A tryptophan on a beta strand, with acidic and basic side chains nearby, marks the site where this antibody was modelled against its target, a DUF2642 domain-containing protein from Paenibacillus. Nothing here rests on measurement: every structure and every effect on binding was predicted.

Target sequence: MIEELRIAAMYHQRVILTLQDGDLITGVVEMSTDPTRVKIRCIDGLVWVPYEDIVNVNRLITLH

Starting antibody Fv, heavy and light variable domains: VH: QVQLVQSGAEVKKPGSSVKVSCKASGGDFRSGVLHWVRQAPGQGLEWMGEILLRRGRTDYNQRFKGRVTITADESTSTAYMELSSLRSEDTAVYYCARTRYNDDAELIDIWGQGTLVTVSS VL: DIVMTQTPLSLSVTPGQPASISCRSSQSLLNSNGINDLHWYLQKPGQSPQLLIYEGSNRASGVPDRFSGSGSGTDFTLKISRVEAEDVGVYYCMQDFQLPYTFGQGTKLEIK

Backbone model:
Amino acid sequence: MIEELRIAAMYHQRVILTLQDGDLITGVVEMSTDPTRVKIRCIDGLVWVPYEDIVNVNRLITLH
Amino acid sequence: QVQLVQSGAEVKKPGSSVKVSCKASGGDFRSGVLHWVRQAPGQGLEWMGEILLRRGRTDYNQRFKGRVTITADESTSTAYMELSSLRSEDTAVYYCARTRYNDDAELIDIWGQGTLVTVSS
Amino acid sequence: DIVMTQTPLSLSVTPGQPASISCRSSQSLLNSNGINDLHWYLQKPGQSPQLLIYEGSNRASGVPDRFSGSGSGTDFTLKISRVEAEDVGVYYCMQDFQLPYTFGQGTKLEIK
Repeated sequence: MIEELRIAAMYHQRVILTLQDGDLITGVVEMSTDPTRVKIRCIDGLVWVPYEDIVNVNRLITLH
Repeated sequence: QVQLVQSGAEVKKPGSSVKVSCKASGGDFRSGVLHWVRQAPGQGLEWMGEILLRRGRTDYNQRFKGRVTITADESTSTAYMELSSLRSEDTAVYYCARTRYNDDAELIDIWGQGTLVTVSS
Repeated sequence: DIVMTQTPLSLSVTPGQPASISCRSSQSLLNSNGINDLHWYLQKPGQSPQLLIYEGSNRASGVPDRFSGSGSGTDFTLKISRVEAEDVGVYYCMQDFQLPYTFGQGTKLEIK
């Protein structure tokens, strides 16, 4: 899971995060030095998601 | 256009709590992140924490952990910041702020007018 | 916490002259997308802060082009090419690279 997020950040891919409560967060991954959560840049602003809340990561194909 | 209107000034005794409100008008209340920032008299700005409005998820500055609670009520389009165990050092102007609706999304550019909280014996 | 250090803390400028404010962070603010998570705010006397520059160098809507931001990583500069009376106030840099978000100490700009 963390590796999928690192790959998405490396390739500037958007992701869909599925959380433990079934909710979805879509945005661009930005890796930080925070050991417990990932930074997601969404249309509505910056969102910090604890790794323990993430049950799935889908990387989206980027069109160029 | 989004506007943020805060509750009025308050005078509090040490050891008590204060709850500041921030009412949003215009735009989609659920959209974005709402922040609380304070400024002691003659001092700089200090970020206190944030709430992701659509999920109610909060993050706090560790300096305030245990004393700050940020909440929101979608039905009234109002966010709240509660600071407990007040000390004289908590005397400050408290601002709410959020991202601009039509902007590049993550920019904190909409600020309330500020709420002065005075903590004195 | 990321420490943001501004210099100078106070600046007196003759109208029409340039001004320059430095902001240094205790670690790089360049994110994995190649964007600097560094923003500049102005707080005019008696007012709430207002955004001037975002992501190091982009002017916010309605900000005059005499304001410019530059720098990357740990060293950032806000420049005013020609200071006007309406530019008085306190300038803050701010980072949202990681929590907690932090501000510089502020630079007070006055007209002399």

Residues are numbered sequentially along each chain. Each variant was built on, and compared with, the best design so far, called the template.

The first replacement was heavy V33I, in CDR-H1, where the valine only grazed target D44 and L46. When it was introduced, the predicted complex was about as tight as before. The isoleucine rested against target G45 and L46, but this added contact brought no clear benefit, and the template kept its valine.

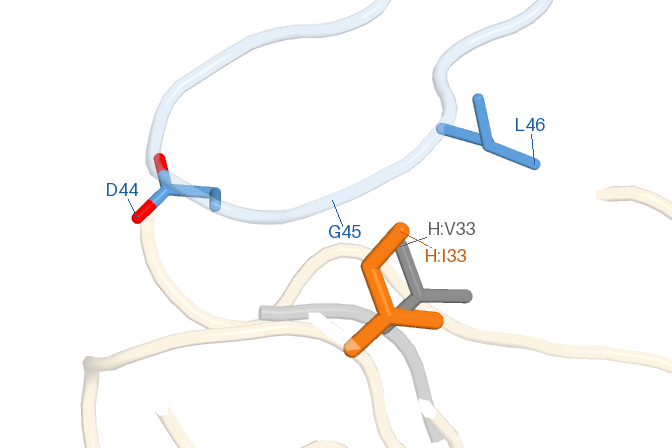
Heavy V33I beside target D44, G45 and L46, with the old side chain gray, the new one orange and the target's residues blue. Dashes in these pictures mark polar contacts in a single prediction; the discussion ignores those that don't recur across predictions.

Next came heavy R55Y/light D37Q. The CDR-H2 arginine had formed a salt bridge with target D23 and touched I25, while the CDR-L1 aspartate had paired with target K39 and R41. Due to these replacements, the modelled interaction was severely undermined. No reliable pose emerged, and neither was kept. Losing charge pairs on both chains is a plausible cause, though the two effects cannot be separated.

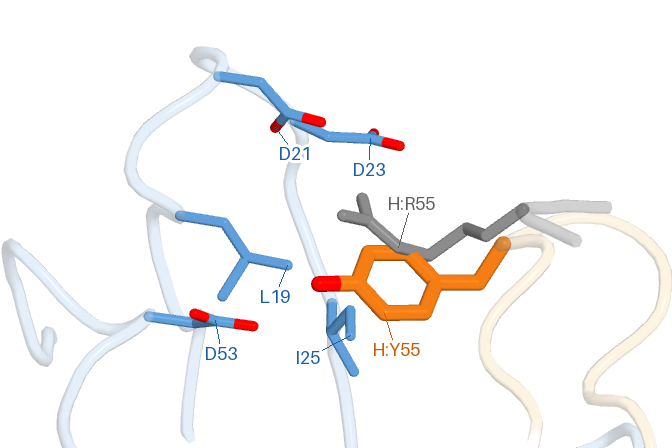
Heavy R55Y, laid onto the template's pose, with target L19, D21, D23, I25 and D53.

Heavy R57I/light D37Y changed the same aspartate along with another CDR-H2 arginine, the salt-bridge partner of target D53. The pair rendered the antibody a weaker predicted binder and was set aside. The variant's placement on the target was uncertain. Once again, neutral side chains had replaced complementary charges, which may account for the loss.

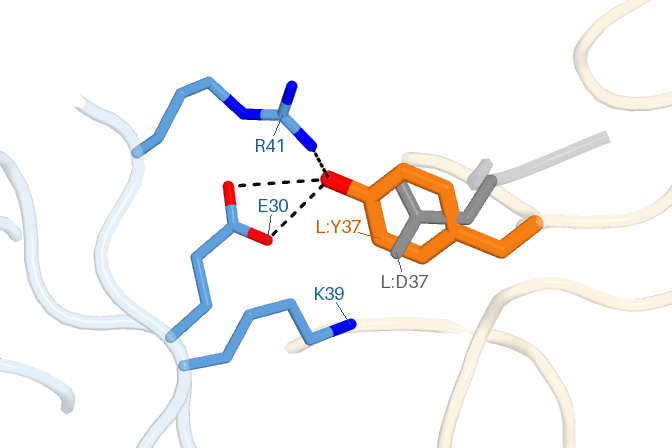
Light D37Y with target E30, K39 and R41.

Light Y101V replaced a CDR-L3 tyrosine that lay against target W48 and hydrogen bonded to it. With valine there, computed binding was essentially no different, so the template stood. The valine made no lasting target contact, while light Q98 gained a hydrogen bond to the backbone of target D34. The tyrosine's contacts were apparently dispensable, or compensated for.

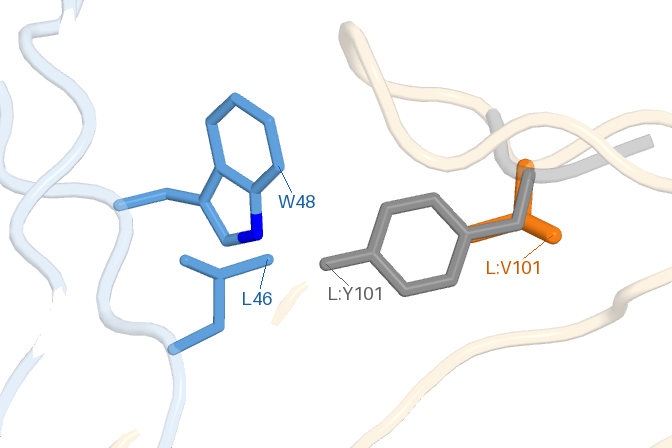
Light Y101V near target L46 and W48.

Light Y101L exchanged that same tyrosine beside target W48 for leucine. This time the predicted interaction was reinforced, and the variant became the template. Like valine, leucine had no steady contact with the target, and the bond from light Q98 to target D34 appeared again; light N31 lost its hydrogen bond to target E30. These contacts do not explain leucine's advantage. It may fit better within the antibody than either tyrosine or valine.

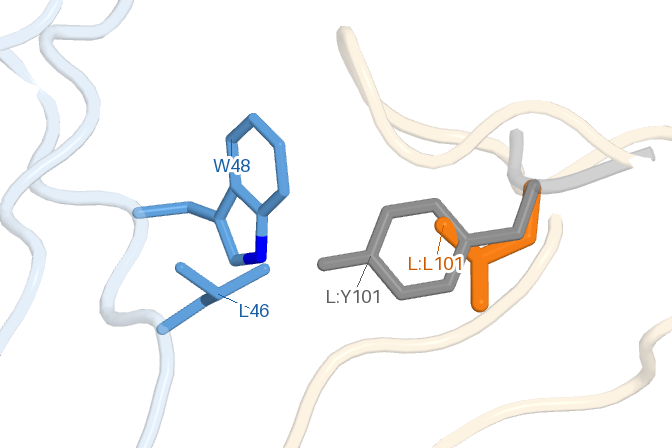
Light Y101L near target L46 and W48.

Heavy R30K altered a CDR-H1 arginine that had no regular partner on the target. It left the antibody neither more nor less potent in predicted binding and was not retained. Light N31 regained its bond to target E30, but the lysine stayed unengaged, as might be expected of a conservative swap outside the interface.

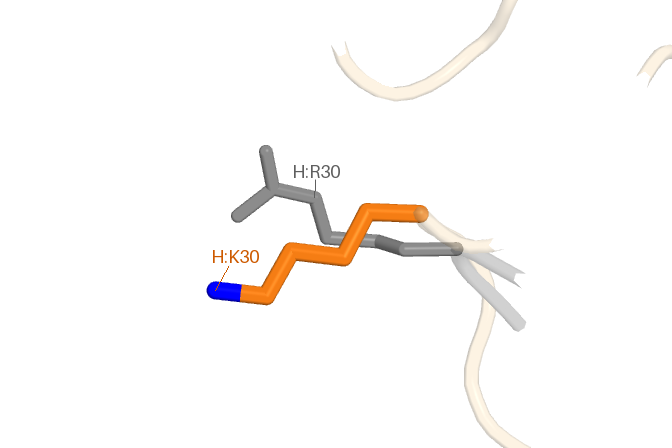
Heavy R30K, with no target residue close enough to draw.

Light F97Y added a hydroxyl to a CDR-L3 phenylalanine that touched target S32 and hydrogen bonded through its backbone to target K39. When it was introduced, the modelled complex was about equally tight, and the template was unchanged. Tyrosine kept the target S32 contact but lost the K39 bond, while light N31 again bonded to target E30. Preserving a large aromatic ring may have been enough.

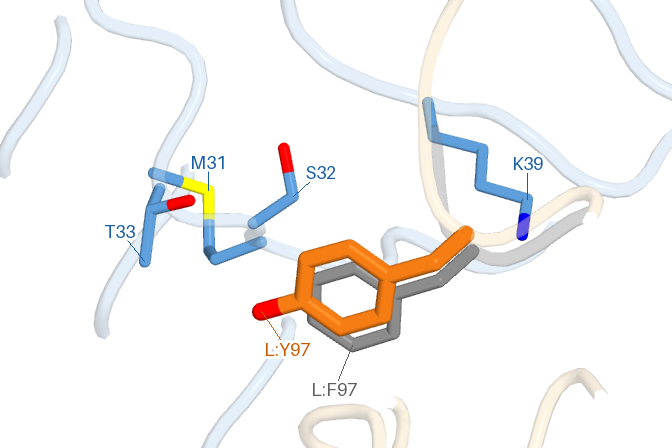
Light F97Y with target M31, S32, T33 and K39.

Light F97H put histidine in place of the same phenylalanine, next to target S32 and K39. Due to this replacement, the predicted interaction was undermined, so phenylalanine stayed. Histidine's contacts resembled tyrosine's, which makes the missing bond to target K39 an insufficient explanation. More likely, a smaller, more polar ring suited this spot less well.

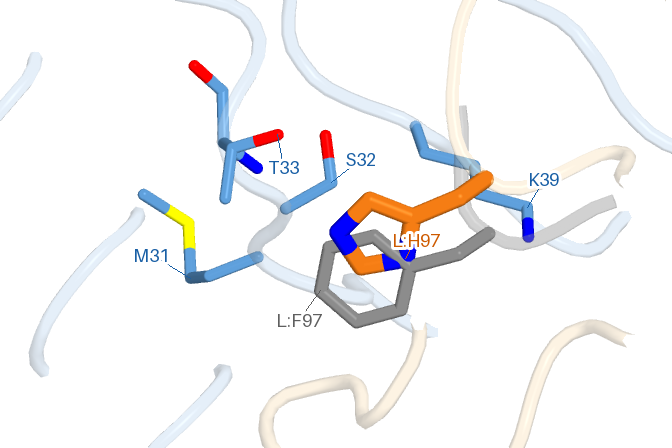
Light F97H with target M31, S32, T33 and K39.

Light L99M changed a CDR-L3 leucine that leaned on target W48. It rendered the antibody less potent in modelled binding and was dropped. Methionine reached both target R37 and W48, but light F97 lost its backbone bond to target K39. The branched leucine may have braced the loop better than a flexible side chain could.

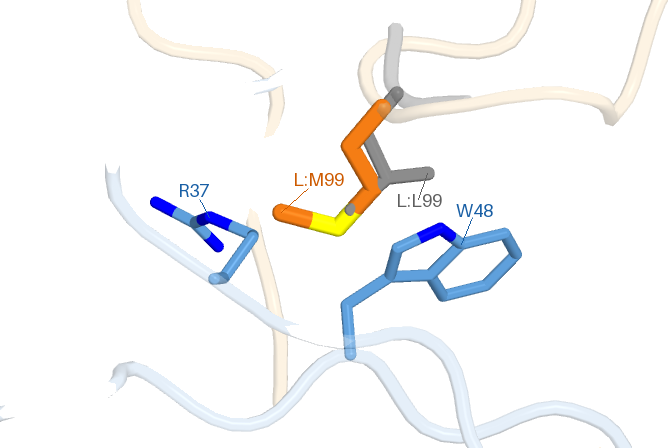
Light L99M with target R37 and W48.

Light N31P replaced a CDR-L1 asparagine resting against target E30. With proline in place, the predicted complex was weaker, and the template kept asparagine. Proline gave up that contact and only brushed target M31. Its ring restricts the backbone and offers no hydrogen-bond donor, either of which could have unsettled this polar loop.

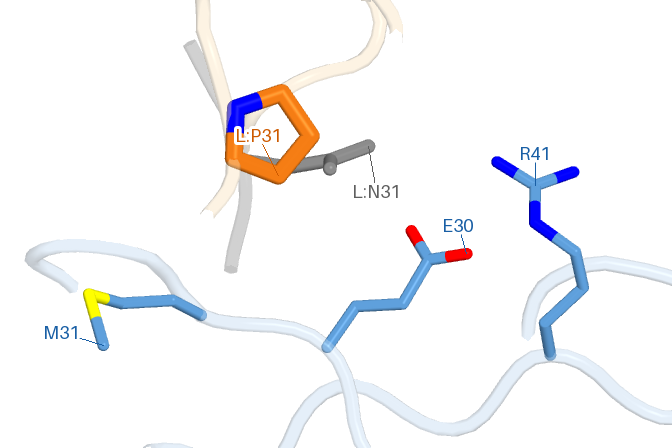
Light N31P with target E30, M31 and R41.

In the same loop, light N33D changed an asparagine that hydrogen bonded to target H12 and E30. The computed interaction suffered as a result, and the variant was discarded. There was no dependable pose to inspect, but chemistry suggests a reason: aspartate lacks the amide's donor and would bring a negative charge up to target E30.

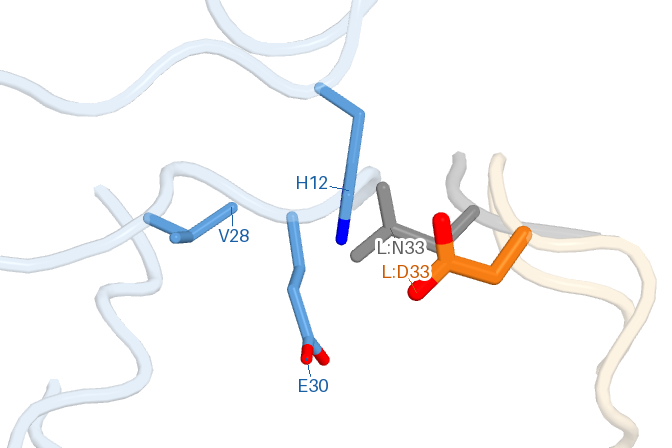
Light N33D with target H12, V28 and E30.

Heavy R55N/E106S made two charged side chains smaller and neutral. The arginine had paired with target D23, bonded to the L24 backbone and touched I25; the CDR-H3 glutamate had lain against target G45. Together the replacements rendered the antibody a more potent predicted binder, and both entered the template.

Heavy N55 now hydrogen bonded to target D23, while neighboring heavy R54 took over the salt bridge to D23 and the bond to L24. Heavy S106 bonded to target R41 and touched L46, and heavy R57 settled against target L19. The handover between arginines may have preserved the charge pairing while serine eased the fit, but neither replacement was tested alone.

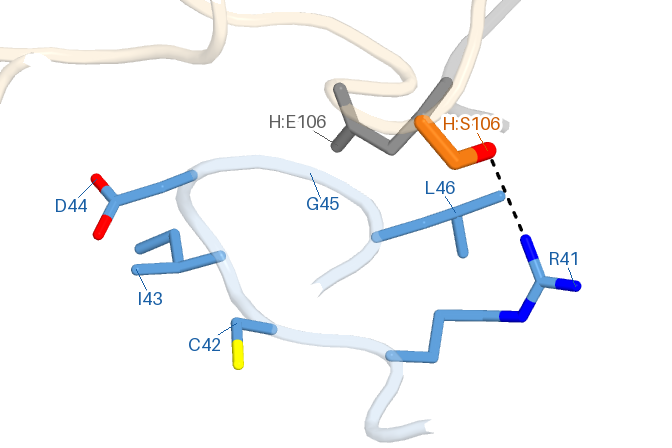
Heavy E106S with target R41, C42, I43, D44, G45 and L46.

Heavy R30K was then tried on this template, where the arginine just skimmed target D44. When it was introduced, predicted binding was again no different, and arginine remained. Lysine found no steady partner, and heavy R57 lost its contact with target L19. The position still seemed peripheral.

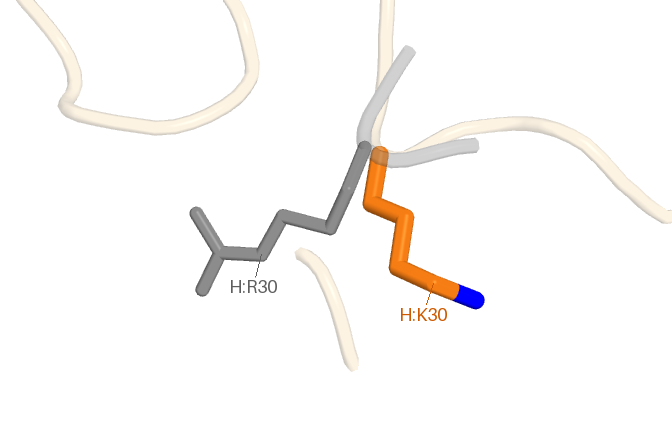
Heavy R30K, with no target residue near enough to show.

Light S32N enlarged a CDR-L1 serine that hydrogen bonded to the backbone of target M31. The modelled interaction was undisturbed, so serine was retained. Asparagine bonded to the backbones of target A9, V29 and M31, and the heavy G32 backbone gained a bond to target D44. Extra hydrogen bonds may only have repaid the cost of taking polar groups out of water.

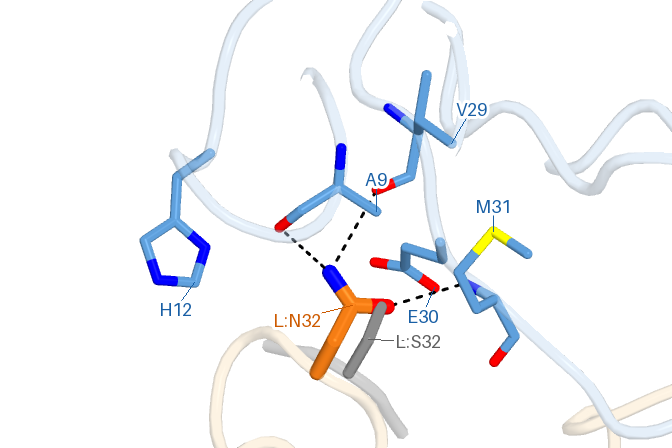
Light S32N with target A9, H12, V29, E30 and M31.

Heavy V33I returned in a setting where the valine touched target G45. It rendered the antibody more potent in predicted binding and was carried forward. Isoleucine covered target D44 and G45, the heavy G32 backbone bonded to D44, and heavy S106 left target L46 and bonded to the I43 and D44 backbones. Light Q27 and D96 lost bonds to target T33 and K39, respectively. Since the same replacement had been neutral earlier, its value probably depended on the intervening changes, perhaps the smaller side chain at heavy 106.

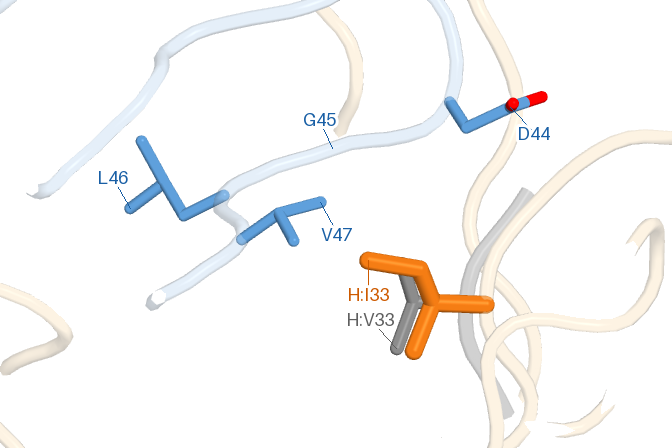
Heavy V33I with target D44, G45, L46 and V47.

That variant was the best overall. It combined heavy V33I/R55N/E106S with light Y101L and was predicted to bind far better than the starting antibody.

Its sequence: VH: QVQLVQSGAEVKKPGSSVKVSCKASGGDFRSGILHWVRQAPGQGLEWMGEILLRNGRTDYNQRFKGRVTITADESTSTAYMELSSLRSEDTAVYYCARTRYNDDASLIDIWGQGTLVTVSS VL: DIVMTQTPLSLSVTPGQPASISCRSSQSLLNSNGINDLHWYLQKPGQSPQLLIYEGSNRASGVPDRFSGSGSGTDFTLKISRVEAEDVGVYYCMQDFQLPLTFGQGTKLEIK

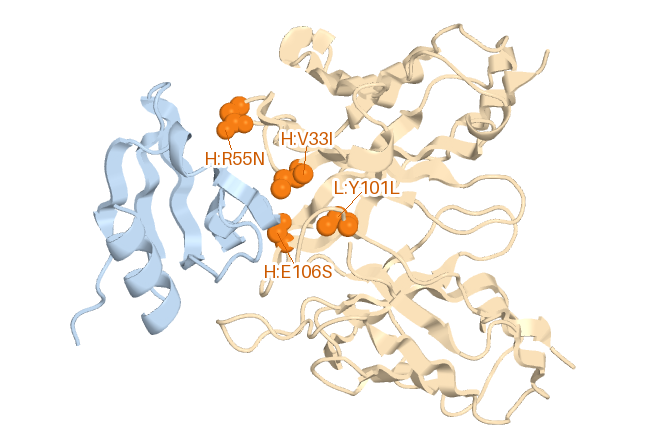
The whole final complex, with the target pale blue, the antibody pale orange and side chains that differ from the start as orange spheres.

For this target, the predictions favored charges matched to each patch: heavy R54 and R57 facing the target's aspartates, heavy D59 facing target R37, light D37 facing target K39 and R41, and light E55 also meeting R41. Both variants lacking light D37 fared worse, although each also lost an arginine. Around target D44 and G45, the preferred combination was a hydrophobic isoleucine at heavy 33 and a small, polar serine at heavy 106, the latter accompanied by an asparagine at heavy 55 for target D23.

On the light chain, the models favored neutral amides at 31 and 33 for target E30 and H12, phenylalanine or tyrosine at 97, leucine at 99 against target W48, and leucine at 101 even without a steady contact. The predictions argued against proline at light 31, aspartate at 33, histidine at 97 and methionine at 99, and against assuming that more contacts mean higher predicted affinity.